Scientist: A lysine on one strand of thioredoxin is ringed by residues from both chains of this antibody Fv.

The thioredoxin target is: MTELTQKNYHAEVENSGIPVLIEFSANPTLPAELTEKYQDQCKFCRVDVSKQALFAKKFELVHLPTSILLHDGKIVQRISGKRSDAQWKKILNLD

The starting binder is: VH: QVQLQQSGAELVKPGASVKLSCKASGYTFTRSTMYWVKQRPGQGLEWIGEILVYVGLTNFNEKFKSKATLTVDKSSSTAYMQLSSLTSEDSAVYYCTRINGYNYWGQGTLVTVSA VL: DIQMTQSPASLSVSVGETVTITCRASENIFDFLAWYQQKQGKSPQLLVYAADNLADGVPSRFSGSGSGTQYSLKINSLQSEDFGSYYCQHDFLSSSTFGGGTKLEIK

Folding the sequences together gives this model.
């Protein structure tokens, strides 16, 4: 799972040819099995809010953890709180 | 070669509506976002809004939220913008563009609102 | 909403001179800024993205710089084909804002 900062955001998110899911958290909550299995259908990224607080603020988050689904660099959905593997598969339209 | 081909100039009466088109070719239209931009004569560029083609989600500049409606036809790779309740303030050139990391602009469509 | 203040509004210069155009954002925009050139009667064309990356095919006499709230476009050794209008743009997530533009006239 890619760690995002201001420095790599353009290359990793805006130039992505597939959907990107960004988790904003102090501690990762996305299941490693999910992120490894579906990495060819969705790019899984994380912003560490303890290190990147000012950058994270630009995303206007209401709750933590929050995940943001992006297509072509644009927000499609904001997902607050933890989710199960089954819920993630439905949200991300995965088999 | 990416191309955005816009519909021809429009001369319309105040109070009418107009629907502009932008046909895309040379890239994956369904995985893209289309922006619409306004430019009044002798003035700068204004972002109107965007449509995320795959999901149909739209975002607008608040100024244009009640003025413009954005739609797409995925099968023809065509984006549309409808402008409603036209006034002289709507007389402008309108561009479609795919700005996200790429330099692809339509040729512009002139809309003239004249009593 | 983020405001982009672009200056100068117009500029008359001779071929061979160096030109600097500036944009100020109302808040930190984290280098999510682009520069465009528009020649009379033509569509805009991208010059610079992500503050300092030249777009493909753009001459090296163009350069972008800046960070935070202050950004600049520099044109070294101005050429006759460089006249026209220039715009900065902040574009991030679900919103976009253009600067007011700079008309560059060649003496």
């Amino acid at each position: 799972m890619t760690e995002l900062t201001q420095k790599n955001y353009h290359a990793e998110v805006e130039n992505s040819g597939i959907p990107v899911l960004i988790e904003f958290s102090a501690n990762p909550t996305l299941p490693a099995e999910l992120t490894e299995k579906y990495q060819d259908q969705c790019k899984f990224c994380r912003v560490d809010v303890s290190k990147q607080a000012l950058f994270a603020k630009k995303f206007e988050l209401v709750h933590l953890p929050t995940s943001i689904l992006l297509h072509d660099g644009k927000i499609v959905q904001r997902i607050s709180g933890k989710r199960s593997d089954a819920q993630w598969k439905k949200i991300l339209n995965l088999d | 070669q990416v191309q955005l081909q816009q519909s021809g100039a429009e001369l319309v009466k105040p109070g009418a509506s107009v629907k502009l088109s932008c046909k895309a070719s040379g890239y994956t239209f369904t995985r893209s976002t289309m922006y619409w931009v306004k430019q009044r004569p002798g003035q700068g560029l204004e972002w109107i809004g965007e449509i995320l083609v795959y999901v149909g989600l739209t975002n607008f500049n608040e100024k244009f939220k009640s003025k413009a409606t954005l739609t797409v036809d995925k099968s023809s790779s065509t984006a549309y913008m409808q402008l409603s309740s036209l006034t002289s303030e709507d007389s402008a050139v309108y561009y479609c563009t795919r700005i996200n990391g790429y330099n692809y602009w339509g040729q512009g469509t002139l809309v003239t609102v004249s009593a | 909403d983020i405001q982009m203040t672009q200056s100068p509004a117009s500029l008359s210069v001779s071929v061979g001179e160096t030109v600097t155009i500036t944009c100020r954002a109302s808040e930190n925009i984290f280098d999510f800024l682009a520069w465009y050139q528009q020649k009379q009667g033509k569509s805009p064309q991208l010059l610079v993205y992500a503050a300092d990356n030249l777009a493909d095919g753009v001459p090296s006499r163009f350069s972008g710089s800046g960070s935070g709230t202050q950004y600049s476009l520099k044109i070294n050794s101005l050429q006759s084909e460089d006249f026209g209008s220039y715009y900065c743009q902040h574009d991030f997530l679900s919103s976009s804002t253009f600067g007011g533009g700079t008309k560059l006239e060649i003496k």

Colleague: That is target K74, met by HC T33, Y35, E50 and L52 and LC D91 and L93. HC and LC mark the binder's heavy and light chains; unprefixed residues are the target's. Numbering runs sequentially along each chain. All structures and outcomes here are computational predictions, and real binding may differ.

Scientist: The first step is R to G at HC position 31 with F to L at LC position 30. The arginine grazes G17, I18, P19 and D72; the phenylalanine rests against Q6, L54, F55 and K58. Is binding weaker or stronger?

Colleague: Probably neither; it is predicted to be roughly equal, so the start remains our reference, the best design so far. The glycine just brushes D72, and the leucine keeps all but L54, perhaps enough to substitute.

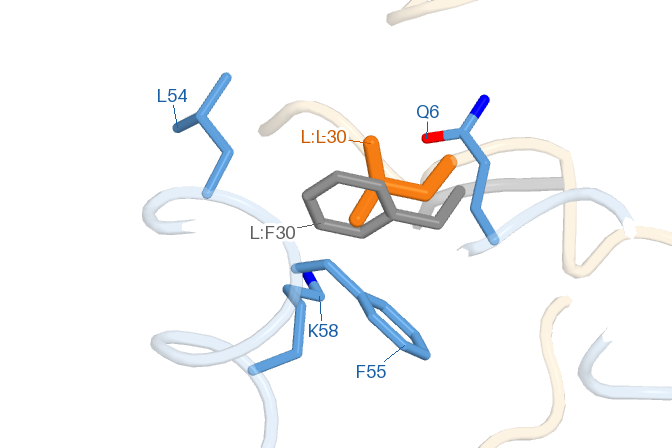
F to L at LC position 30, old side chain gray and new orange, with target Q6, L54, F55 and K58 in blue. Here and below, any dashes link polar atoms that lie close in one sampled model; some don't hold up in repeat predictions, and the text doesn't count them.

Scientist: Take F to V at LC position 32, whose ring touches Y9, E14 and F55. Does the binder attach better?

Colleague: No, it is predicted to attach less well. Valine reaches only E14, and HC Y35 loses its hydrogen bond to K74. Valine is probably too short for this aromatic patch.

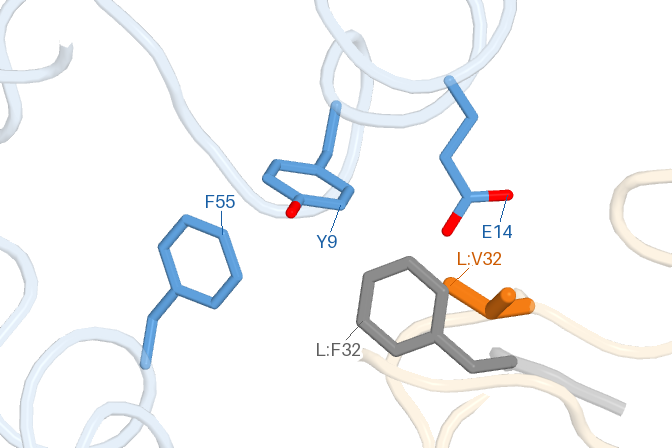
F to V at LC position 32, with Y9, E14 and F55.

Scientist: What happens to affinity with L to Q at HC position 52, against K74, and F to Y at LC position 30, against Q6, L54, F55 and K58?

Colleague: Predicted affinity falls sharply. No reliable pose emerges, so contacts cannot show which edit is responsible.

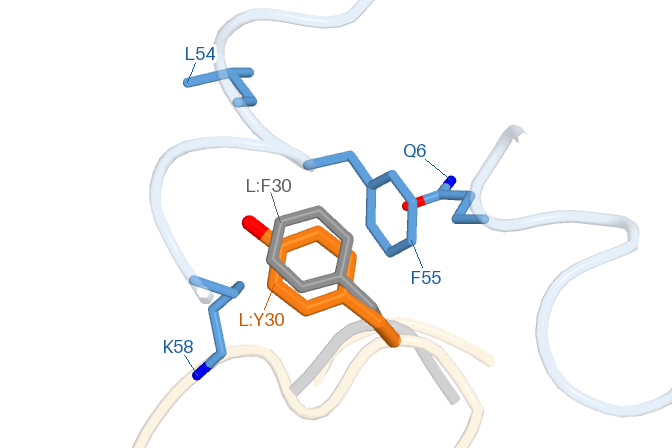
F to Y at LC position 30, with Q6, L54, F55 and K58.

Scientist: Next come N to Y at LC position 28, which grazes K58, and D to N at LC position 31, which hydrogen-bonds to Q6. Weaker or stronger?

Colleague: Stronger, the prediction says, and both edits enter the reference. The tyrosine only brushes Q6 and K58, and the asparagine has no stable contact, so the contacts leave this gain unexplained.

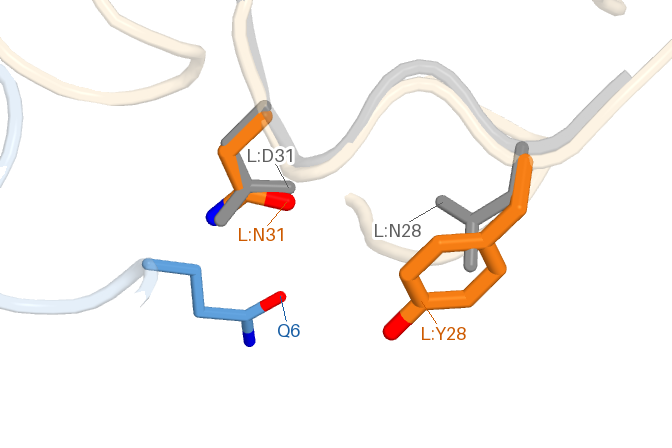
N to Y at LC position 28 and D to N at LC position 31, with Q6.

Scientist: Does it attach better after I to G at HC position 99 and N back to D at LC position 31? Neither has a steady target contact.

Colleague: No, modelled attachment is weaker. The glycine makes no contact and the aspartate grazes Q6. HC N100 gains a hydrogen bond to N15, but HC Y35 loses its bond to K74, which may matter more.

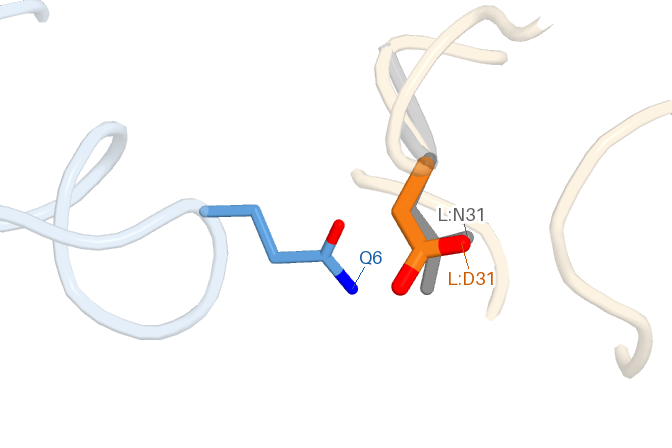
N to D at LC position 31, with Q6.

Scientist: How does affinity respond to E to P at LC position 27 and F to N at LC position 30? The glutamate forms a salt bridge with K58; the ring covers Q6, L54, F55 and K58.

Colleague: It is expected to fall. Proline loses the bridge, and asparagine keeps only F55 and K58. Either loss could contribute, as could proline's backbone constraint.

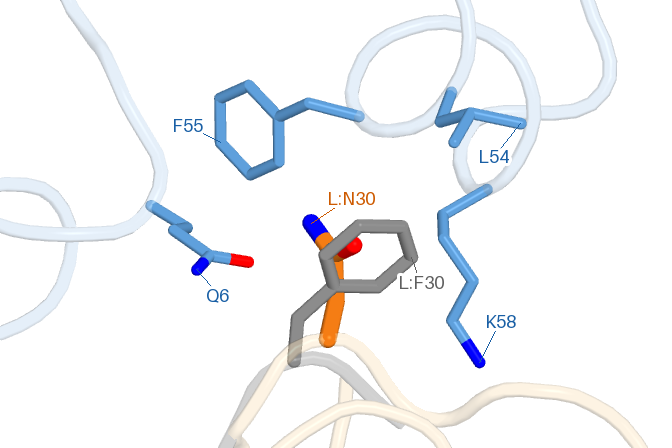
F to N at LC position 30, with Q6, L54, F55 and K58.

Scientist: And F to G at LC position 30 alone, removing that same ring? Weaker or stronger?

Colleague: Stronger by prediction, making this the reference. Glycine merely grazes Q6, but LC Y28 now hydrogen-bonds to Q6, HC N100 bonds to D72's backbone, and HC V55 meets V76. The salt bridges from LC E27 to K58 and LC D91 to K74 disappear. A small, flexible residue may let its neighbours settle better.

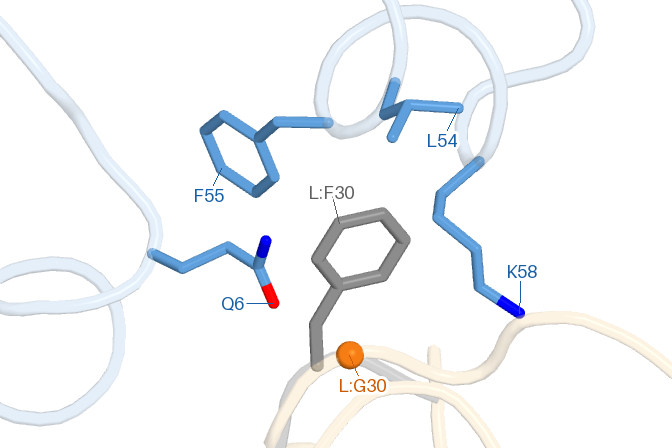
F to G at LC position 30, with Q6, L54, F55 and K58.

Scientist: Consider N to I at HC position 100, bonded to D72's backbone, with Y to N at LC position 28, bonded to Q6 and touching L54 and K58. Does it attach better?

Colleague: No, far less well in the prediction, with no dependable pose. Isoleucine's side chain cannot hydrogen-bond, a plausible cause, though this step does not separate the edits.

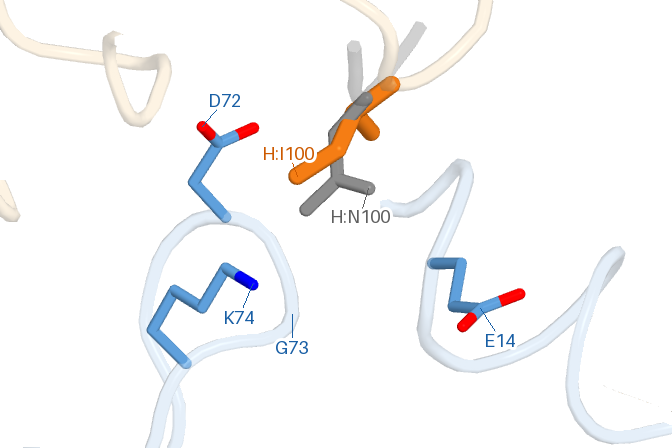
N to I at HC position 100, laid onto the earlier pose, with E14, D72, G73 and K74.

Scientist: What happens to affinity with V to Y at HC position 55, against V76, and D to N at LC position 91, now scarcely touching K74?

Colleague: Computed affinity rises, and the reference takes both edits. The tyrosine keeps V76 and adds packing and a hydrogen bond to H71, which HC Y54 releases. The asparagine brushes E14. Tyrosine's reach and hydroxyl seem to suit these strand residues, but either edit may contribute.

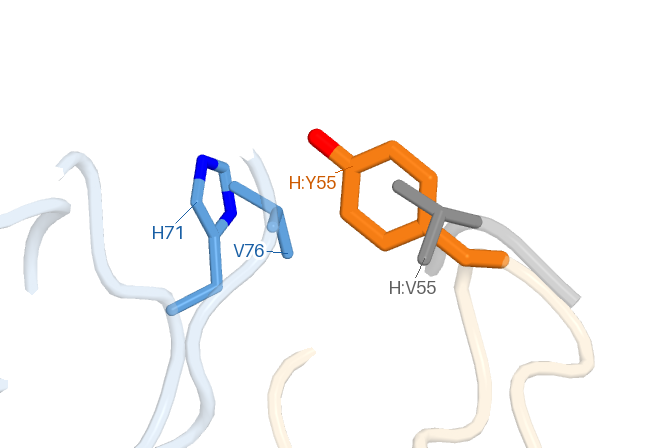
V to Y at HC position 55, with H71 and V76.

Scientist: Would Y to N at LC position 28 alone bind weaker or stronger? The tyrosine still meets Q6, L54 and K58.

Colleague: Roughly equal, as modelled, so the tyrosine stays. The asparagine makes a backbone hydrogen bond to K58, and LC F32 also settles against K58, perhaps compensating.

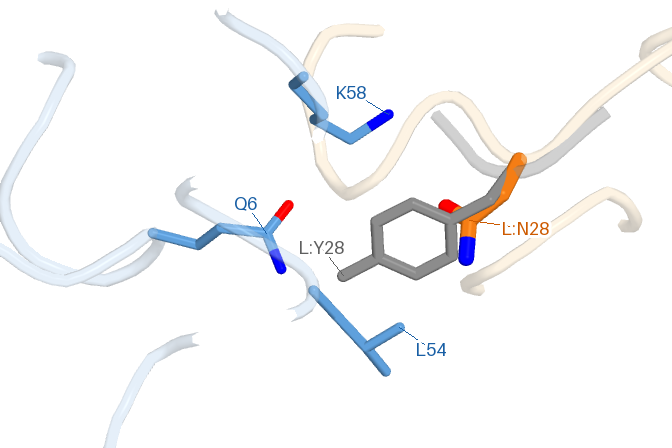
Y to N at LC position 28, with Q6, L54 and K58.

Scientist: Does it attach better with only I to G at HC position 99, which has no lasting target contact?

Colleague: No, it is expected to attach about as before, and the reference stands. Glycine makes no contact either. HC N100 trades D72's backbone for E14's, HC R98 loses its salt bridge to D72, and HC Y35 regains packing against K74. These shifts may cancel.

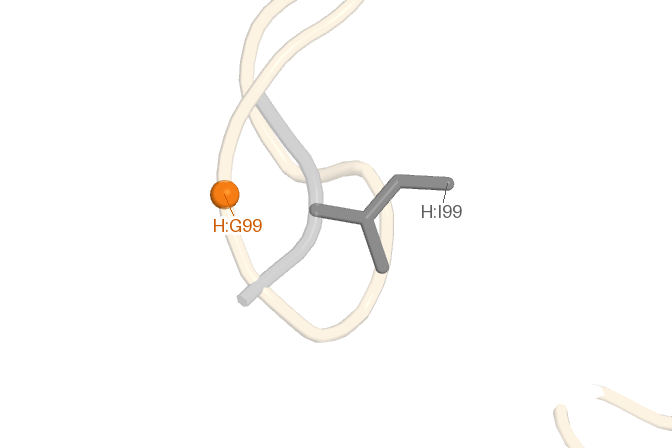
I to G at HC position 99, with no target residue close enough to draw.

Scientist: What about affinity after R to E at HC position 98 and N to R at HC position 100? The old residues hold D72 by a salt bridge and a bond to its backbone, respectively.

Colleague: Predicted affinity falls. The new arginine rests against D72, while the glutamate puts negative charge beside it, so repulsion may contribute. HC Y55 also loses its bond to H71.

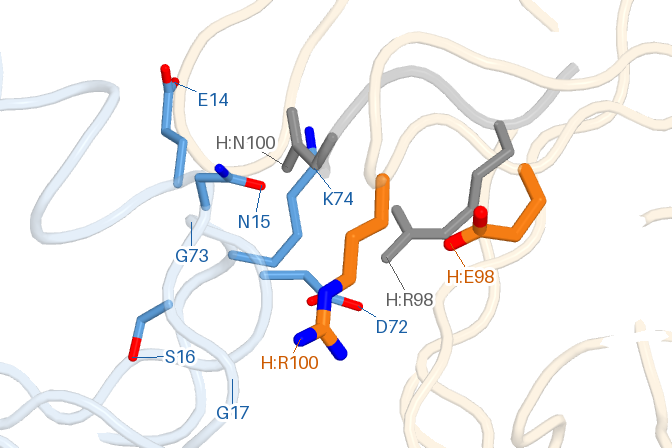
R to E at HC position 98 and N to R at HC position 100, with target residues including E14, N15, D72 and K74.

Scientist: Now Y to N at HC position 55, I to L at LC position 29, and F to Y at LC position 92. The tyrosine holds H71 and V76, the isoleucine grazes K58, and the phenylalanine touches Y9, K58 and F59. Weaker or stronger?

Colleague: Much weaker, by prediction, and the pose is too uncertain to read. Losing the ring at H71 might matter, but no edit is isolated.

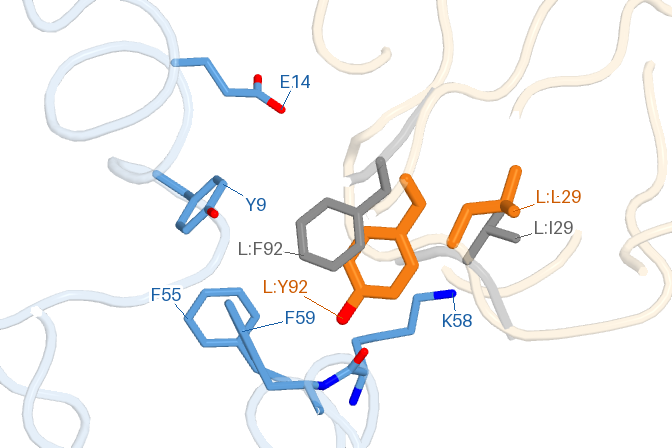
F to Y at LC position 92 and I to L at LC position 29, laid onto the earlier pose, with Y9, E14, F55, K58 and F59.

Scientist: Does it attach better with I to G at HC position 99, G to P at HC position 101, and S to T at LC position 96? Only the old glycine reaches the target, brushing E14 and N15.

Colleague: Yes, modelled attachment improves, and all three join the reference. Proline grazes H10; the other two make no steady contact. HC N100 gains hydrogen bonds to H10 and E14's backbone, although HC R98 loses its bridge and LC F92 leaves Y9 and F59. The edits may work by reshaping the loops.

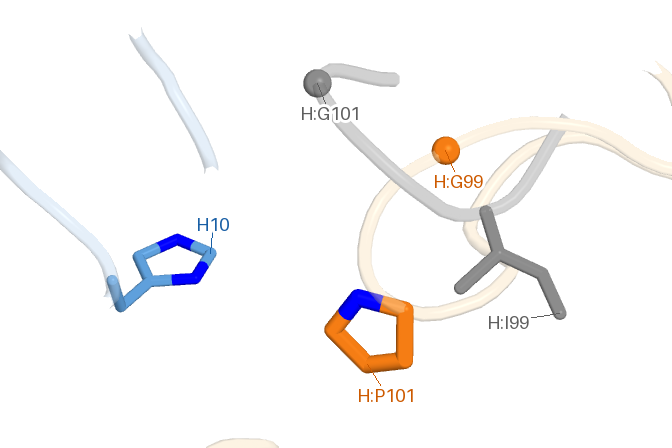
G to P at HC position 101 and I to G at HC position 99, with H10 and the old binder laid onto the new pose.

Scientist: What happens to affinity with T to S at HC position 33, Y to N at HC position 35, and Y to N at HC position 55? They hydrogen-bond to D72, K74 and H71, respectively.

Colleague: Computed affinity drops steeply. The pose shifts, and none of the new residues keeps a steady contact. Shrinking them together probably removes too much support around K74.

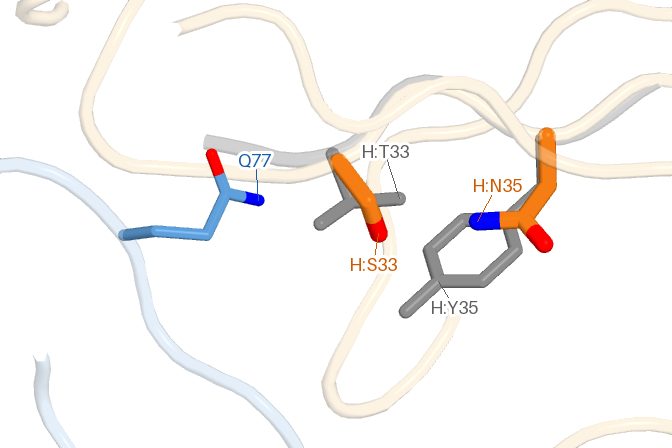
T to S at HC position 33 and Y to N at HC position 35, with Q77 and the old binder laid onto the new pose.

Scientist: Which design is best overall?

Colleague: The current reference, predicted to bind far better than the start. It carries HC Y55, G99 and P101 and LC Y28, G30, N31, N91 and T96.

Its sequence is: VH: QVQLQQSGAELVKPGASVKLSCKASGYTFTRSTMYWVKQRPGQGLEWIGEILVYYGLTNFNEKFKSKATLTVDKSSSTAYMQLSSLTSEDSAVYYCTRGNPYNYWGQGTLVTVSA VL: DIQMTQSPASLSVSVGETVTITCRASEYIGNFLAWYQQKQGKSPQLLVYAADNLADGVPSRFSGSGSGTQYSLKINSLQSEDFGSYYCQHNFLSSTTFGGGTKLEIK

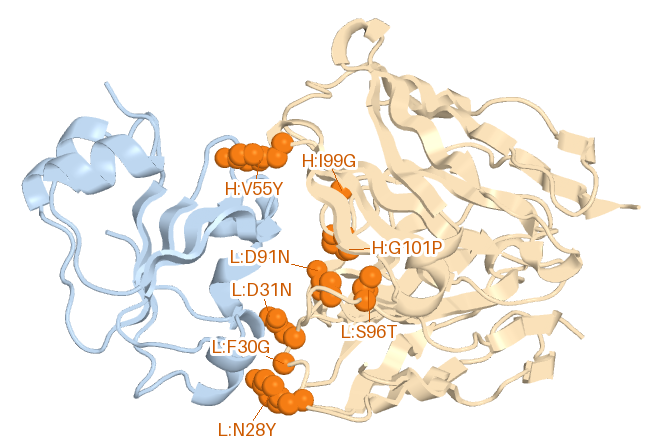
The whole final complex, target pale blue and binder pale orange, with side chains that differ from the start as orange spheres.

Scientist: So what does this target want?

Colleague: The predictions favor hydrogen bonds and complementary charge around D72 and K74: HC T33 bonding to D72, HC Y35 and acidic HC E50 holding K74, and HC N100 linking H10, E14 and D72. They favor aromatic rings at HC position 55, against H71 and V76, and LC position 32, against Y9 and F55. Glycine beats phenylalanine at LC position 30, while LC position 28 accepts tyrosine or asparagine.

They disfavor shrinking LC F32 to valine. With less certainty, because those edits come in groups, they also disfavor an acid beside D72, a hydrophobic replacement for HC N100, and small polar residues in place of HC Y35 and Y55.